The target is a DUF7674 domain-containing protein from Chryseobacterium, possibly a single domain of the full protein. Its binding site is a largely helical surface, with hydrophobic side chains in the middle and acidic ones around the rim.

Target sequence: MEKELILNLFNRIPDFKTKFDLDDDDPLFIVFGGLGTYIEELHNSKYKIVKYNIKSATIKNDQDILNIIFNYLSEIFNNDDQEIHNLINVSVWEVIPTLKHGYVIAKDFMSDLMYSEFLKNYPYENHKNDWDNENYYSEEELRRIFEPDSADL

Starting design, a 73-residue minibinder: SKSELIAMVLGRHFFRYERGLLSEEADKLIADSAPQFVDAVEELAARGVIDARTRRDLLGVVRIAIERVEASQ

Computed backbone of the complex, before any changes:
Amino acid sequence: MEKELILNLFNRIPDFKTKFDLDDDDPLFIVFGGLGTYIEELHNSKYKIVKYNIKSATIKNDQDILNIIFNYLSEIFNNDDQEIHNLINVSVWEVIPTLKHGYVIAKDFMSDLMYSEFLKNYPYENHKNDWDNENYYSEEELRRIFEPDSADL
Amino acid sequence: SKSELIAMVLGRHFFRYERGLLSEEADKLIADSAPQFVDAVEELAARGVIDARTRRDLLGVVRIAIERVEASQ
Repeated sequence: MEKELILNLFNRIPDFKTKFDLDDDDPLFIVFGGLGTYIEELHNSKYKIVKYNIKSATIKNDQDILNIIFNYLSEIFNNDDQEIHNLINVSVWEVIPTLKHGYVIAKDFMSDLMYSEFLKNYPYENHKNDWDNENYYSEEELRRIFEPDSADL
Repeated sequence: SKSELIAMVLGRHFFRYERGLLSEEADKLIADSAPQFVDAVEELAARGVIDARTRRDLLGVVRIAIERVEASQ
């Protein structure tokens, strides 16, 4: 089961495996913890984040890769396996509130089921100033985050 | 590199421990992979990528995770 989970991830996102020199026998938390780091890099690429006057490296197709990652996560989340849910929580979900545009990423890329559960664990009001104290959302971004029937018109 | 990725995962939990934001789920996952975390940290230290203080702090995360799992048994 663990090996099949990791192999499926690597088949979906071969650049992730190659970038971090990962193998299918690596521990599950190392692989999924690394996926959380990769999501942060993709977020920083997408939003051209500059920290301490250092611009984040650009990753080609960052939005397409984010779609693939979160489609994979949604598929394994639907299995209703508590160990998989715990793994996603401590590897991916805990990273998202620390990102400048993390809740927009969650809204835009998570399935409705996963986003609903994510918000239960990481309510925006409890985490909007988490860690970096630089999470600042525009009014339009806040509207997107909290209006589930607001199709991206 | 793989060792740098592993160290970043561990470093994330160092800052959680400093803030008292503890998770039994993360502790168990770290403890289950403790040899791989230790090997990565020691490799980076031997290569001079991390300093002695960083090495000690990251290995401290692994030690605390193991102790917390054992205490919960």

The site centres on the target's Phe29, Ile30 and Gly33, with Asp23, Asp26, Glu40, Glu41 and Glu94 along its edges. The binder meets it with its first two helices. All structures here are predicted, and every verdict on binding is computed from them rather than measured. Each design makes substitutions in the reference, the best binder so far, and is compared with it.

## Design 1: position 15

Problem: What happens when phenylalanine 15, in the binder's first helix, changes to isoleucine?

Solution: The substitution is predicted to be tolerated, and the starting design remains the reference. Phenylalanine only grazes the target's Trp131, while isoleucine rests against it. Elsewhere, binder Gln36 loses contact with target Ile30. Position 15 seems too peripheral for this exchange to matter.

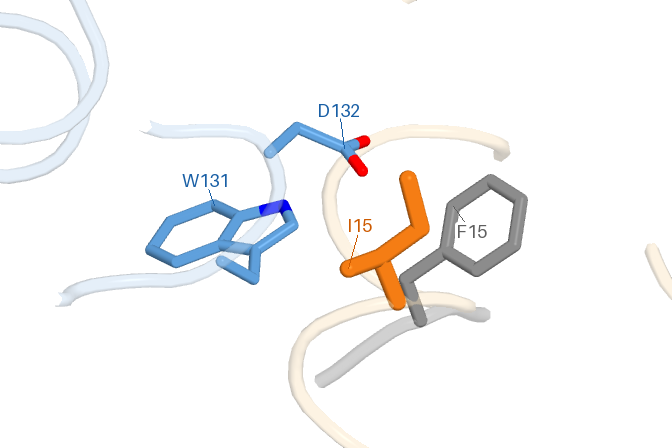
Phenylalanine 15 to isoleucine near the target's Trp131 and Asp132, with the old side chain in gray, the new one in orange and target residues in blue. Each close-up shows one of several predicted models, with close polar atoms joined by dashes; the text counts only contacts that most of the models share.

## Design 2: position 6

Problem: How does the first helix respond to changing isoleucine 6 to leucine?

Solution: Computed binding goes down, so the reference stands. Both isomers touch target Ile30, but with leucine, binder Lys2 and Leu5 lose target Leu22, and binder His13 loses target Phe29. Moving the side chain's branch point may disturb how the whole helix sits.

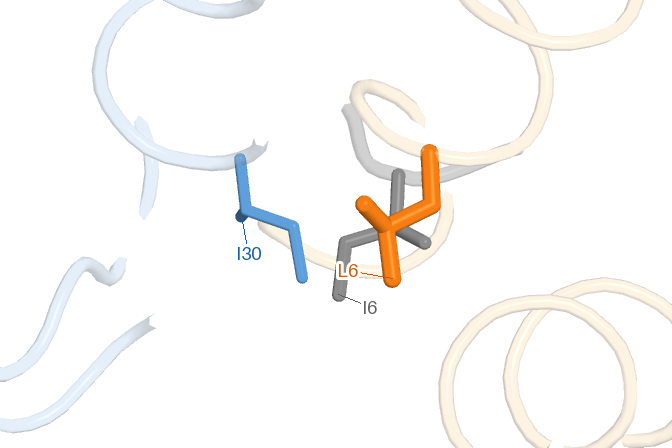
Isoleucine 6 to leucine beside target Ile30.

## Design 3: positions 9 and 25

Problem: What comes of changing valine 9 to isoleucine in the first helix and glutamate 25 to proline in the second?

Solution: The pair brings a predicted gain and becomes the reference. Ile9 keeps valine's contacts with target Phe29 and Gly33 and also reaches target Ile30. Pro25 lies against target Asn86, as glutamate did. Binder Leu5 and Arg19 give up contacts with target Leu22 and Trp131, respectively.

The extra carbon at position 9 may fill the hydrophobic centre better, while proline can suit the start of a helix and removes a negative charge near an acidic target. Either could be responsible.

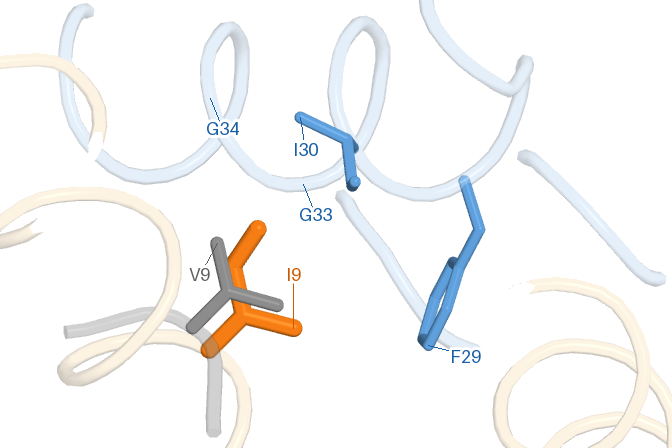
Valine 9 to isoleucine among target Phe29, Ile30, Gly33 and Gly34.

## Design 4: positions 2 and 16

Problem: What if the first helix changes lysine 2 to tyrosine and arginine 16 to phenylalanine?

Solution: The result is a large predicted loss, and neither is kept. Lys2 formed salt bridges with target Asp23 and Asp26, and Arg16 formed one with target Glu94. In a shifted pose, Tyr2 lies against target Asp21, Leu22, Asp26 and Ile30, and Phe16 against target Glu94, Pro97, Thr98, Tyr122 and His127. The rings touch more of the target, but that apparently cannot replace charge pairing at both ends of the helix.

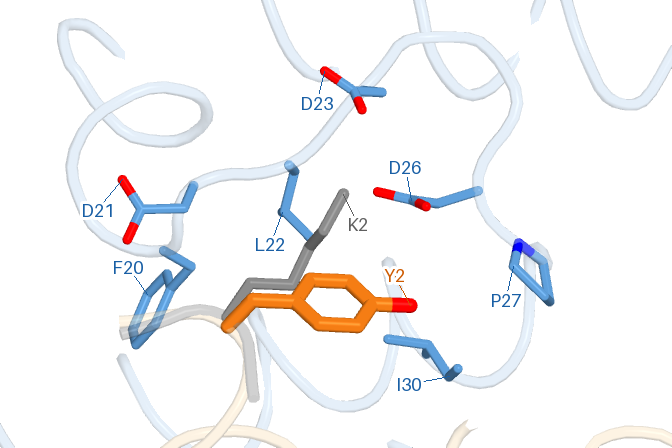
Lysine 2 to tyrosine with target Phe20, Asp21, Leu22, Asp23, Asp26, Pro27 and Ile30.

## Design 5: positions 29 and 33

Problem: How does the second helix fare with leucine 29 to valine and serine 33 to glycine?

Solution: Computed binding falls sharply, leaving the reference in place. Val29 still touches target Phe29, but Gly33 loses serine's contact with target Pro27. Binder Leu5 also loses target Thr37, and binder Ile9 loses target Ile30. Both new residues are smaller and favor helices less than those they replace, so either could loosen the fit.

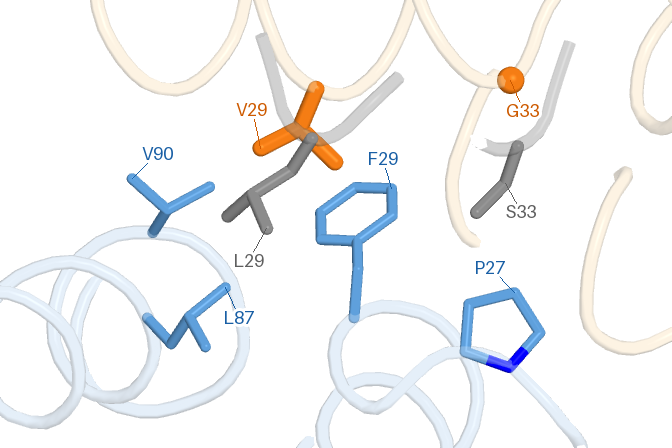
Leucine 29 to valine and serine 33 to glycine, with target Pro27, Phe29, Leu87 and Val90.

## Design 6: positions 29 and 36

Problem: What if leucine 29 to valine is paired with glutamine 36 to arginine, also in the second helix?

Solution: This combination is predicted to be very damaging and is dropped. Val29 keeps its contact with target Phe29. Arg36 trades glutamine's contacts with target Pro27 and Ile30 for a salt bridge to target Asp26, and binder Ser33 loses target Pro27. Valine is shared with design 5, which makes it a suspect, but both designs also lose contact with that proline.

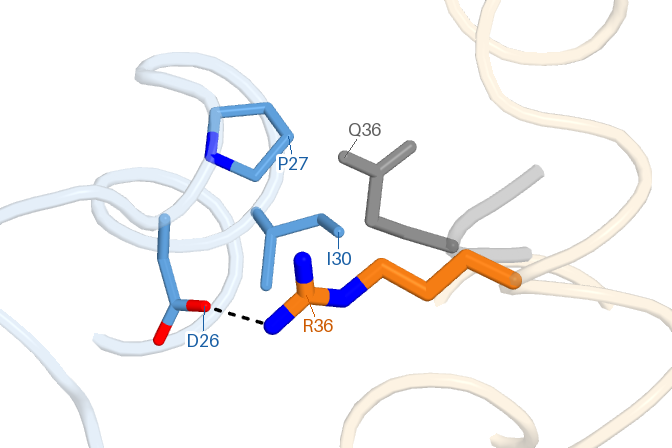
Glutamine 36 to arginine near target Asp26, Pro27 and Ile30.

## Design 7: positions 1 and 9

Problem: What follows from serine 1 to threonine at the binder's tip and isoleucine 9 to alanine in its first helix?

Solution: The predicted effect is strongly negative, and the reference holds. The complex cannot be modelled with confidence, so its new contacts are unknown. Ser1 only brushed target Phe20, whereas Ile9 covered target Phe29, Ile30 and Gly33. Removing that central bulk is the likelier cause, although it is not tested alone.

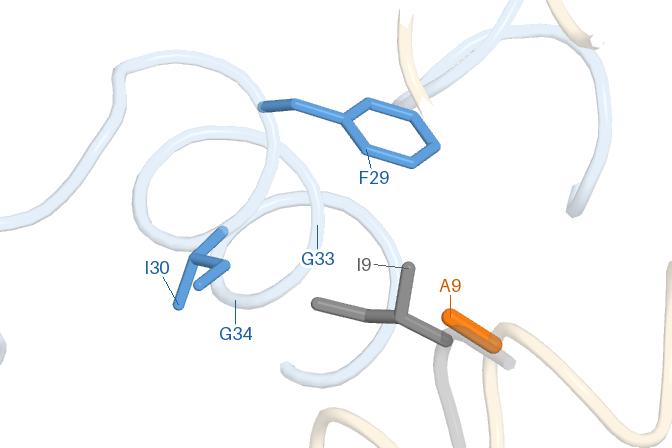
Isoleucine 9 to alanine with target Phe29, Ile30, Gly33 and Gly34.

## Design 8: position 13

Problem: What does histidine 13 to lysine do in the first helix?

Solution: Computed binding goes up, making this the new reference. Histidine lay against target Phe29. Lysine preserves that contact and adds a salt bridge to target Glu94. Its hydrocarbon stem and charged tip appear well suited to a spot where the hydrophobic centre meets the acidic rim.

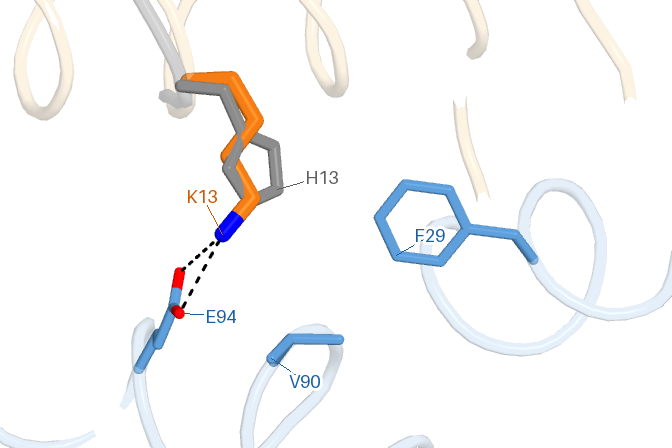
Histidine 13 to lysine with target Phe29, Val90 and Glu94.

## Design 9: positions 2 and 5

Problem: How do lysine 2 to arginine and leucine 5 to tyrosine affect the first helix?

Solution: The predicted effect is neutral, and neither is carried forward. Arg2 keeps the salt bridges to target Asp23 and Asp26 and hydrogen-bonds to the backbone of target Asp21, though it loses target Leu22. Tyr5 retains leucine's contacts with target Phe20 and Thr37, but not Gly34. Unlike design 4, this pair preserves the charge pairing, which may explain the tolerance.

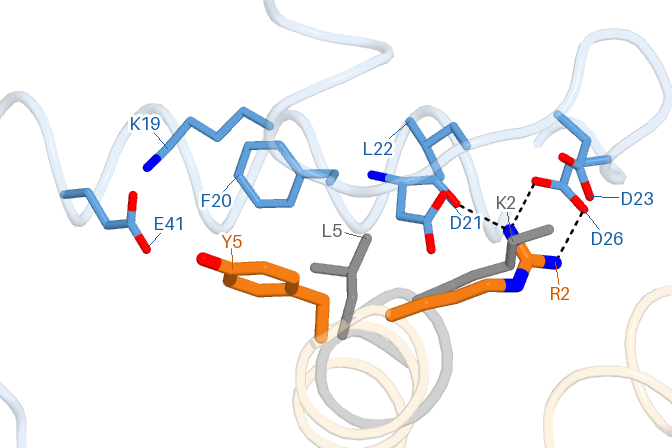
Lysine 2 to arginine and leucine 5 to tyrosine, with target Lys19, Phe20, Asp21, Leu22, Asp23, Asp26 and Glu41.

## Design 10: position 46

Problem: What is the effect of alanine 46 to arginine in the second helix?

Solution: Computed binding stays about level, and the reference is unchanged. Neither residue makes a stable contact with the target. Even with an acidic partner, added positive charge seems to offer little when it has nothing to pair with.

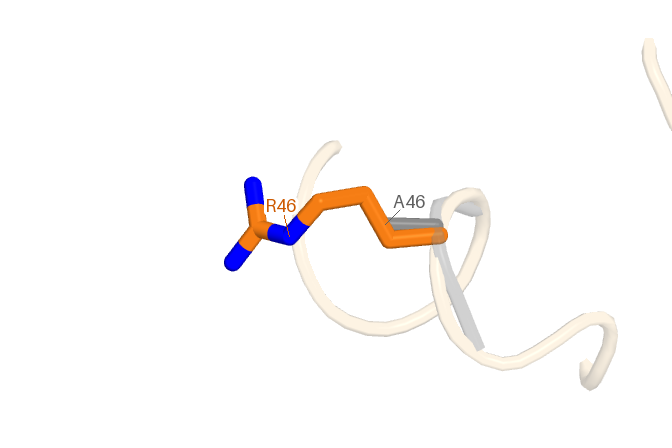
Alanine 46 to arginine, with the old binder overlaid on the new pose and no target residue near enough to draw.

## Design 11: position 37

Problem: What happens when phenylalanine 37, in the second helix, becomes glutamate?

Solution: The substitution is predicted to be tolerated, though it is not adopted. Phenylalanine rested on target Phe29 and Ile30, which glutamate hardly reaches. Meanwhile, binder Arg16 gains a hydrogen bond to the backbone of target Glu94. That might compensate, but the contacts do not really explain why losing the ring costs so little.

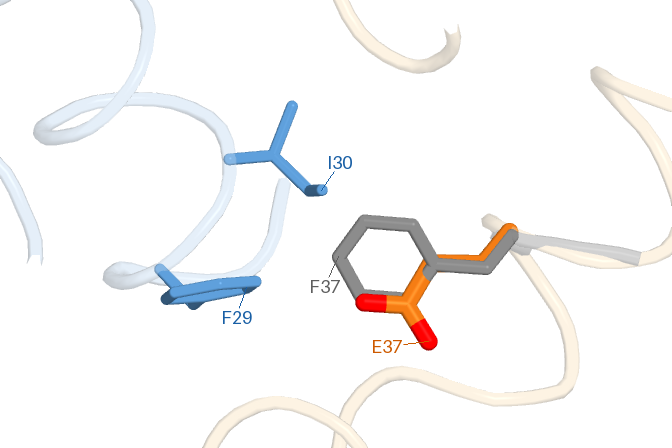
Phenylalanine 37 to glutamate near target Phe29 and Ile30.

## Design 12: position 5

Problem: How does the first helix take leucine 5 to lysine?

Solution: There is no clear predicted gain or loss, so leucine stays. It touched target Phe20, Gly34 and Thr37, while lysine keeps only Phe20, and binder Lys2 no longer lies snugly against target Asp26. Together with design 9, this suggests that position 5 accepts varied side chains able to reach that phenylalanine.

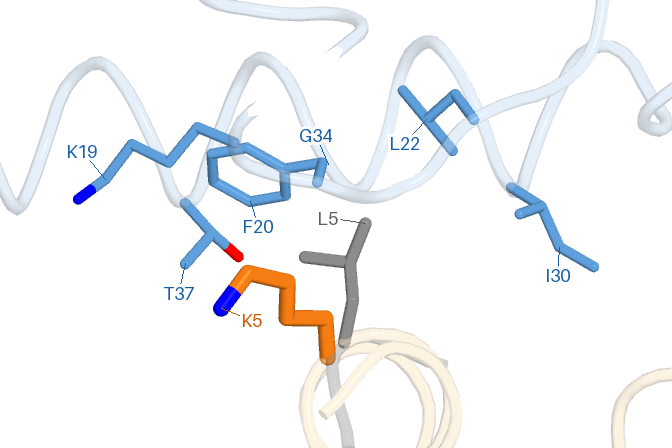
Leucine 5 to lysine with target Lys19, Phe20, Leu22, Ile30, Gly34 and Thr37.

## Design 13: positions 8 and 15

Problem: What do methionine 8 to arginine and phenylalanine 15 to lysine do to the first helix?

Solution: The pair is predicted to be advantageous, and both enter the reference. Arg8 keeps methionine's contact with target Thr37 and adds a salt bridge to target Glu41. Position 15 has no lasting target contact before or after. The new bridge is the more visible explanation, but replacing an exposed ring with a positive charge could also contribute.

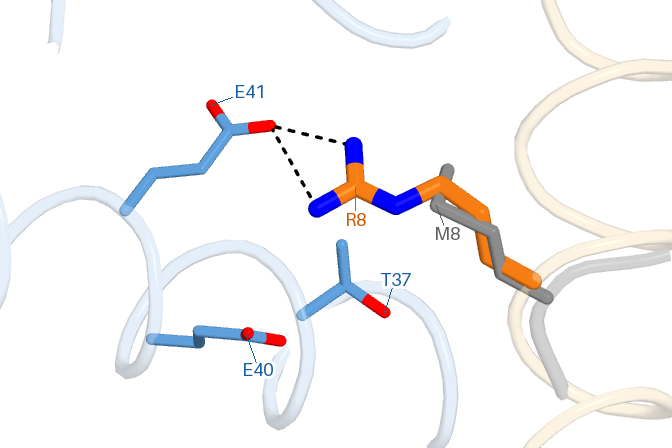
Methionine 8 to arginine with target Thr37, Glu40 and Glu41.

## Design 14: positions 9 and 36

Problem: What results from isoleucine 9 to tyrosine in the first helix and glutamine 36 to leucine in the second?

Solution: This design shows a predicted loss and is set aside. Tyr9 keeps target Phe29 and Gly33 and hydrogen-bonds to target Ser91, but loses target Ile30. Position 36 moves from target Pro27 to Ile30. The pose shifts, and binder Arg12 exchanges its hydrogen bonds to target Gly33 and Thr37 for a salt bridge to target Glu40. Tyrosine may be too bulky here, though leucine could share the blame.

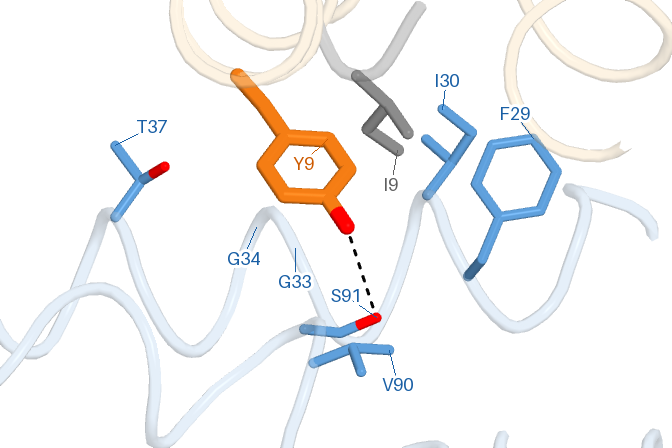
Isoleucine 9 to tyrosine with target Phe29, Ile30, Gly33, Gly34, Thr37, Val90 and Ser91.

## Design 15: positions 8 and 25

Problem: What about arginine 8 to lysine in the first helix, with proline 25 to asparagine in the second?

Solution: Computed binding is essentially unchanged, and the reference stays. Lys8 still touches target Thr37, with its salt bridge moving from target Glu41 to Glu40. Asn25 replaces proline's contact with target Asn86 by a backbone hydrogen bond. Each position keeps a similar role, which probably explains the even result.

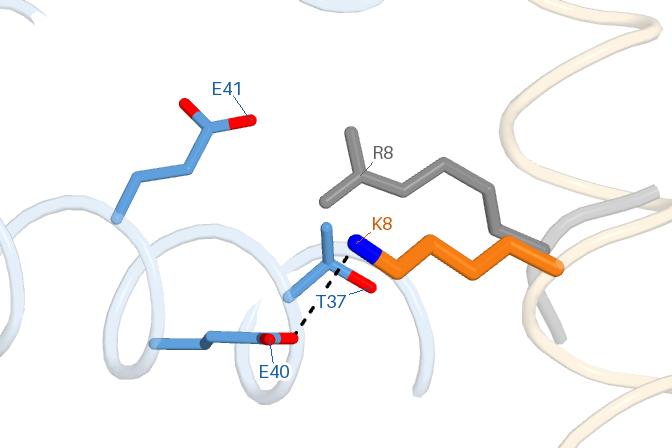
Arginine 8 to lysine with target Thr37, Glu40 and Glu41.

## Design 16: positions 26 and 30

Problem: How does the second helix handle alanine 26 to proline and isoleucine 30 to arginine?

Solution: Computed binding drops steeply, and both are discarded. Binder Ala26 touched target Val90 and binder Ile30 touched target Phe29, but neither replacement holds a contact. Binder Pro25 and Ser33 also lose target Asn86 and Pro27, respectively. A second consecutive proline may distort the helix, and arginine is a poor match for a hydrophobic patch. A new salt bridge from binder Arg16 to target Asp130 does not make up the difference.

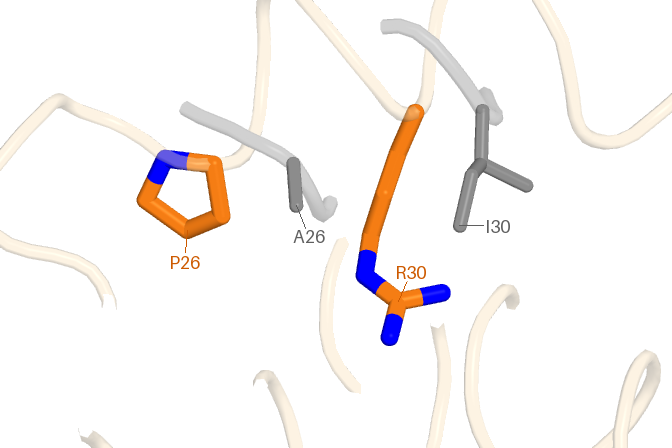
Isoleucine 30 to arginine and alanine 26 to proline, with the old binder overlaid on the new pose and no target residue near enough to draw.

## Design 17: position 49

Problem: What does valine 49 to threonine do in a loop of the binder?

Solution: The predicted effect is negligible, so valine remains. The two side chains have similar shapes, and neither makes steady contact with the target.

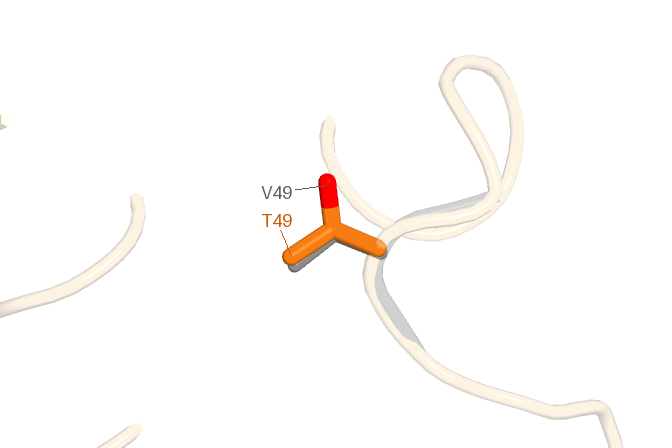
Valine 49 to threonine, with no target residue near enough to draw.

## What the target wants

Design 13 is the best overall, with a confidently modelled interface and a large predicted gain over the start. It carries methionine 8 to arginine, valine 9 to isoleucine, histidine 13 to lysine, phenylalanine 15 to lysine and glutamate 25 to proline.

Final sequence: SKSELIARILGRKFKRYERGLLSEPADKLIADSAPQFVDAVEELAARGVIDARTRRDLLGVVRIAIERVEASQ

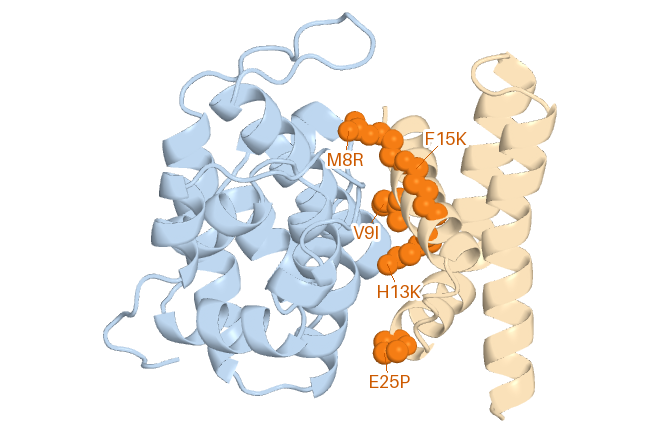
The final complex, with the target in pale blue, the binder in pale orange and side chains that differ from the start as orange spheres.

The predictions favor a closely fitted hydrophobic centre. Binder Ile6 and Ile9 cover target Ile30, while binder Ile9, Leu29 and Ile30 surround target Phe29. Binder Ala26 meets target Val90, and binder Ser33 and Gln36 rest on target Pro27.

Around that centre, they favor long, positively charged side chains with specific partners: binder position 2 with target Asp23 and Asp26, position 8 with target Glu40 or Glu41, and positions 13 and 16 with target Glu94. Binder Arg12 adds hydrogen bonds to target Gly33 and Thr37. Binder positions 5, 15, 25, 37, 46 and 49 appear more forgiving.

The predictions argue against leucine at binder position 6. With less certainty, because these substitutions come in pairs, they also disfavor a much smaller or larger residue at position 9, aromatic rings in place of the charges at 2 and 16, and changes that weaken the second helix's fit against target Pro27, Phe29 and Val90.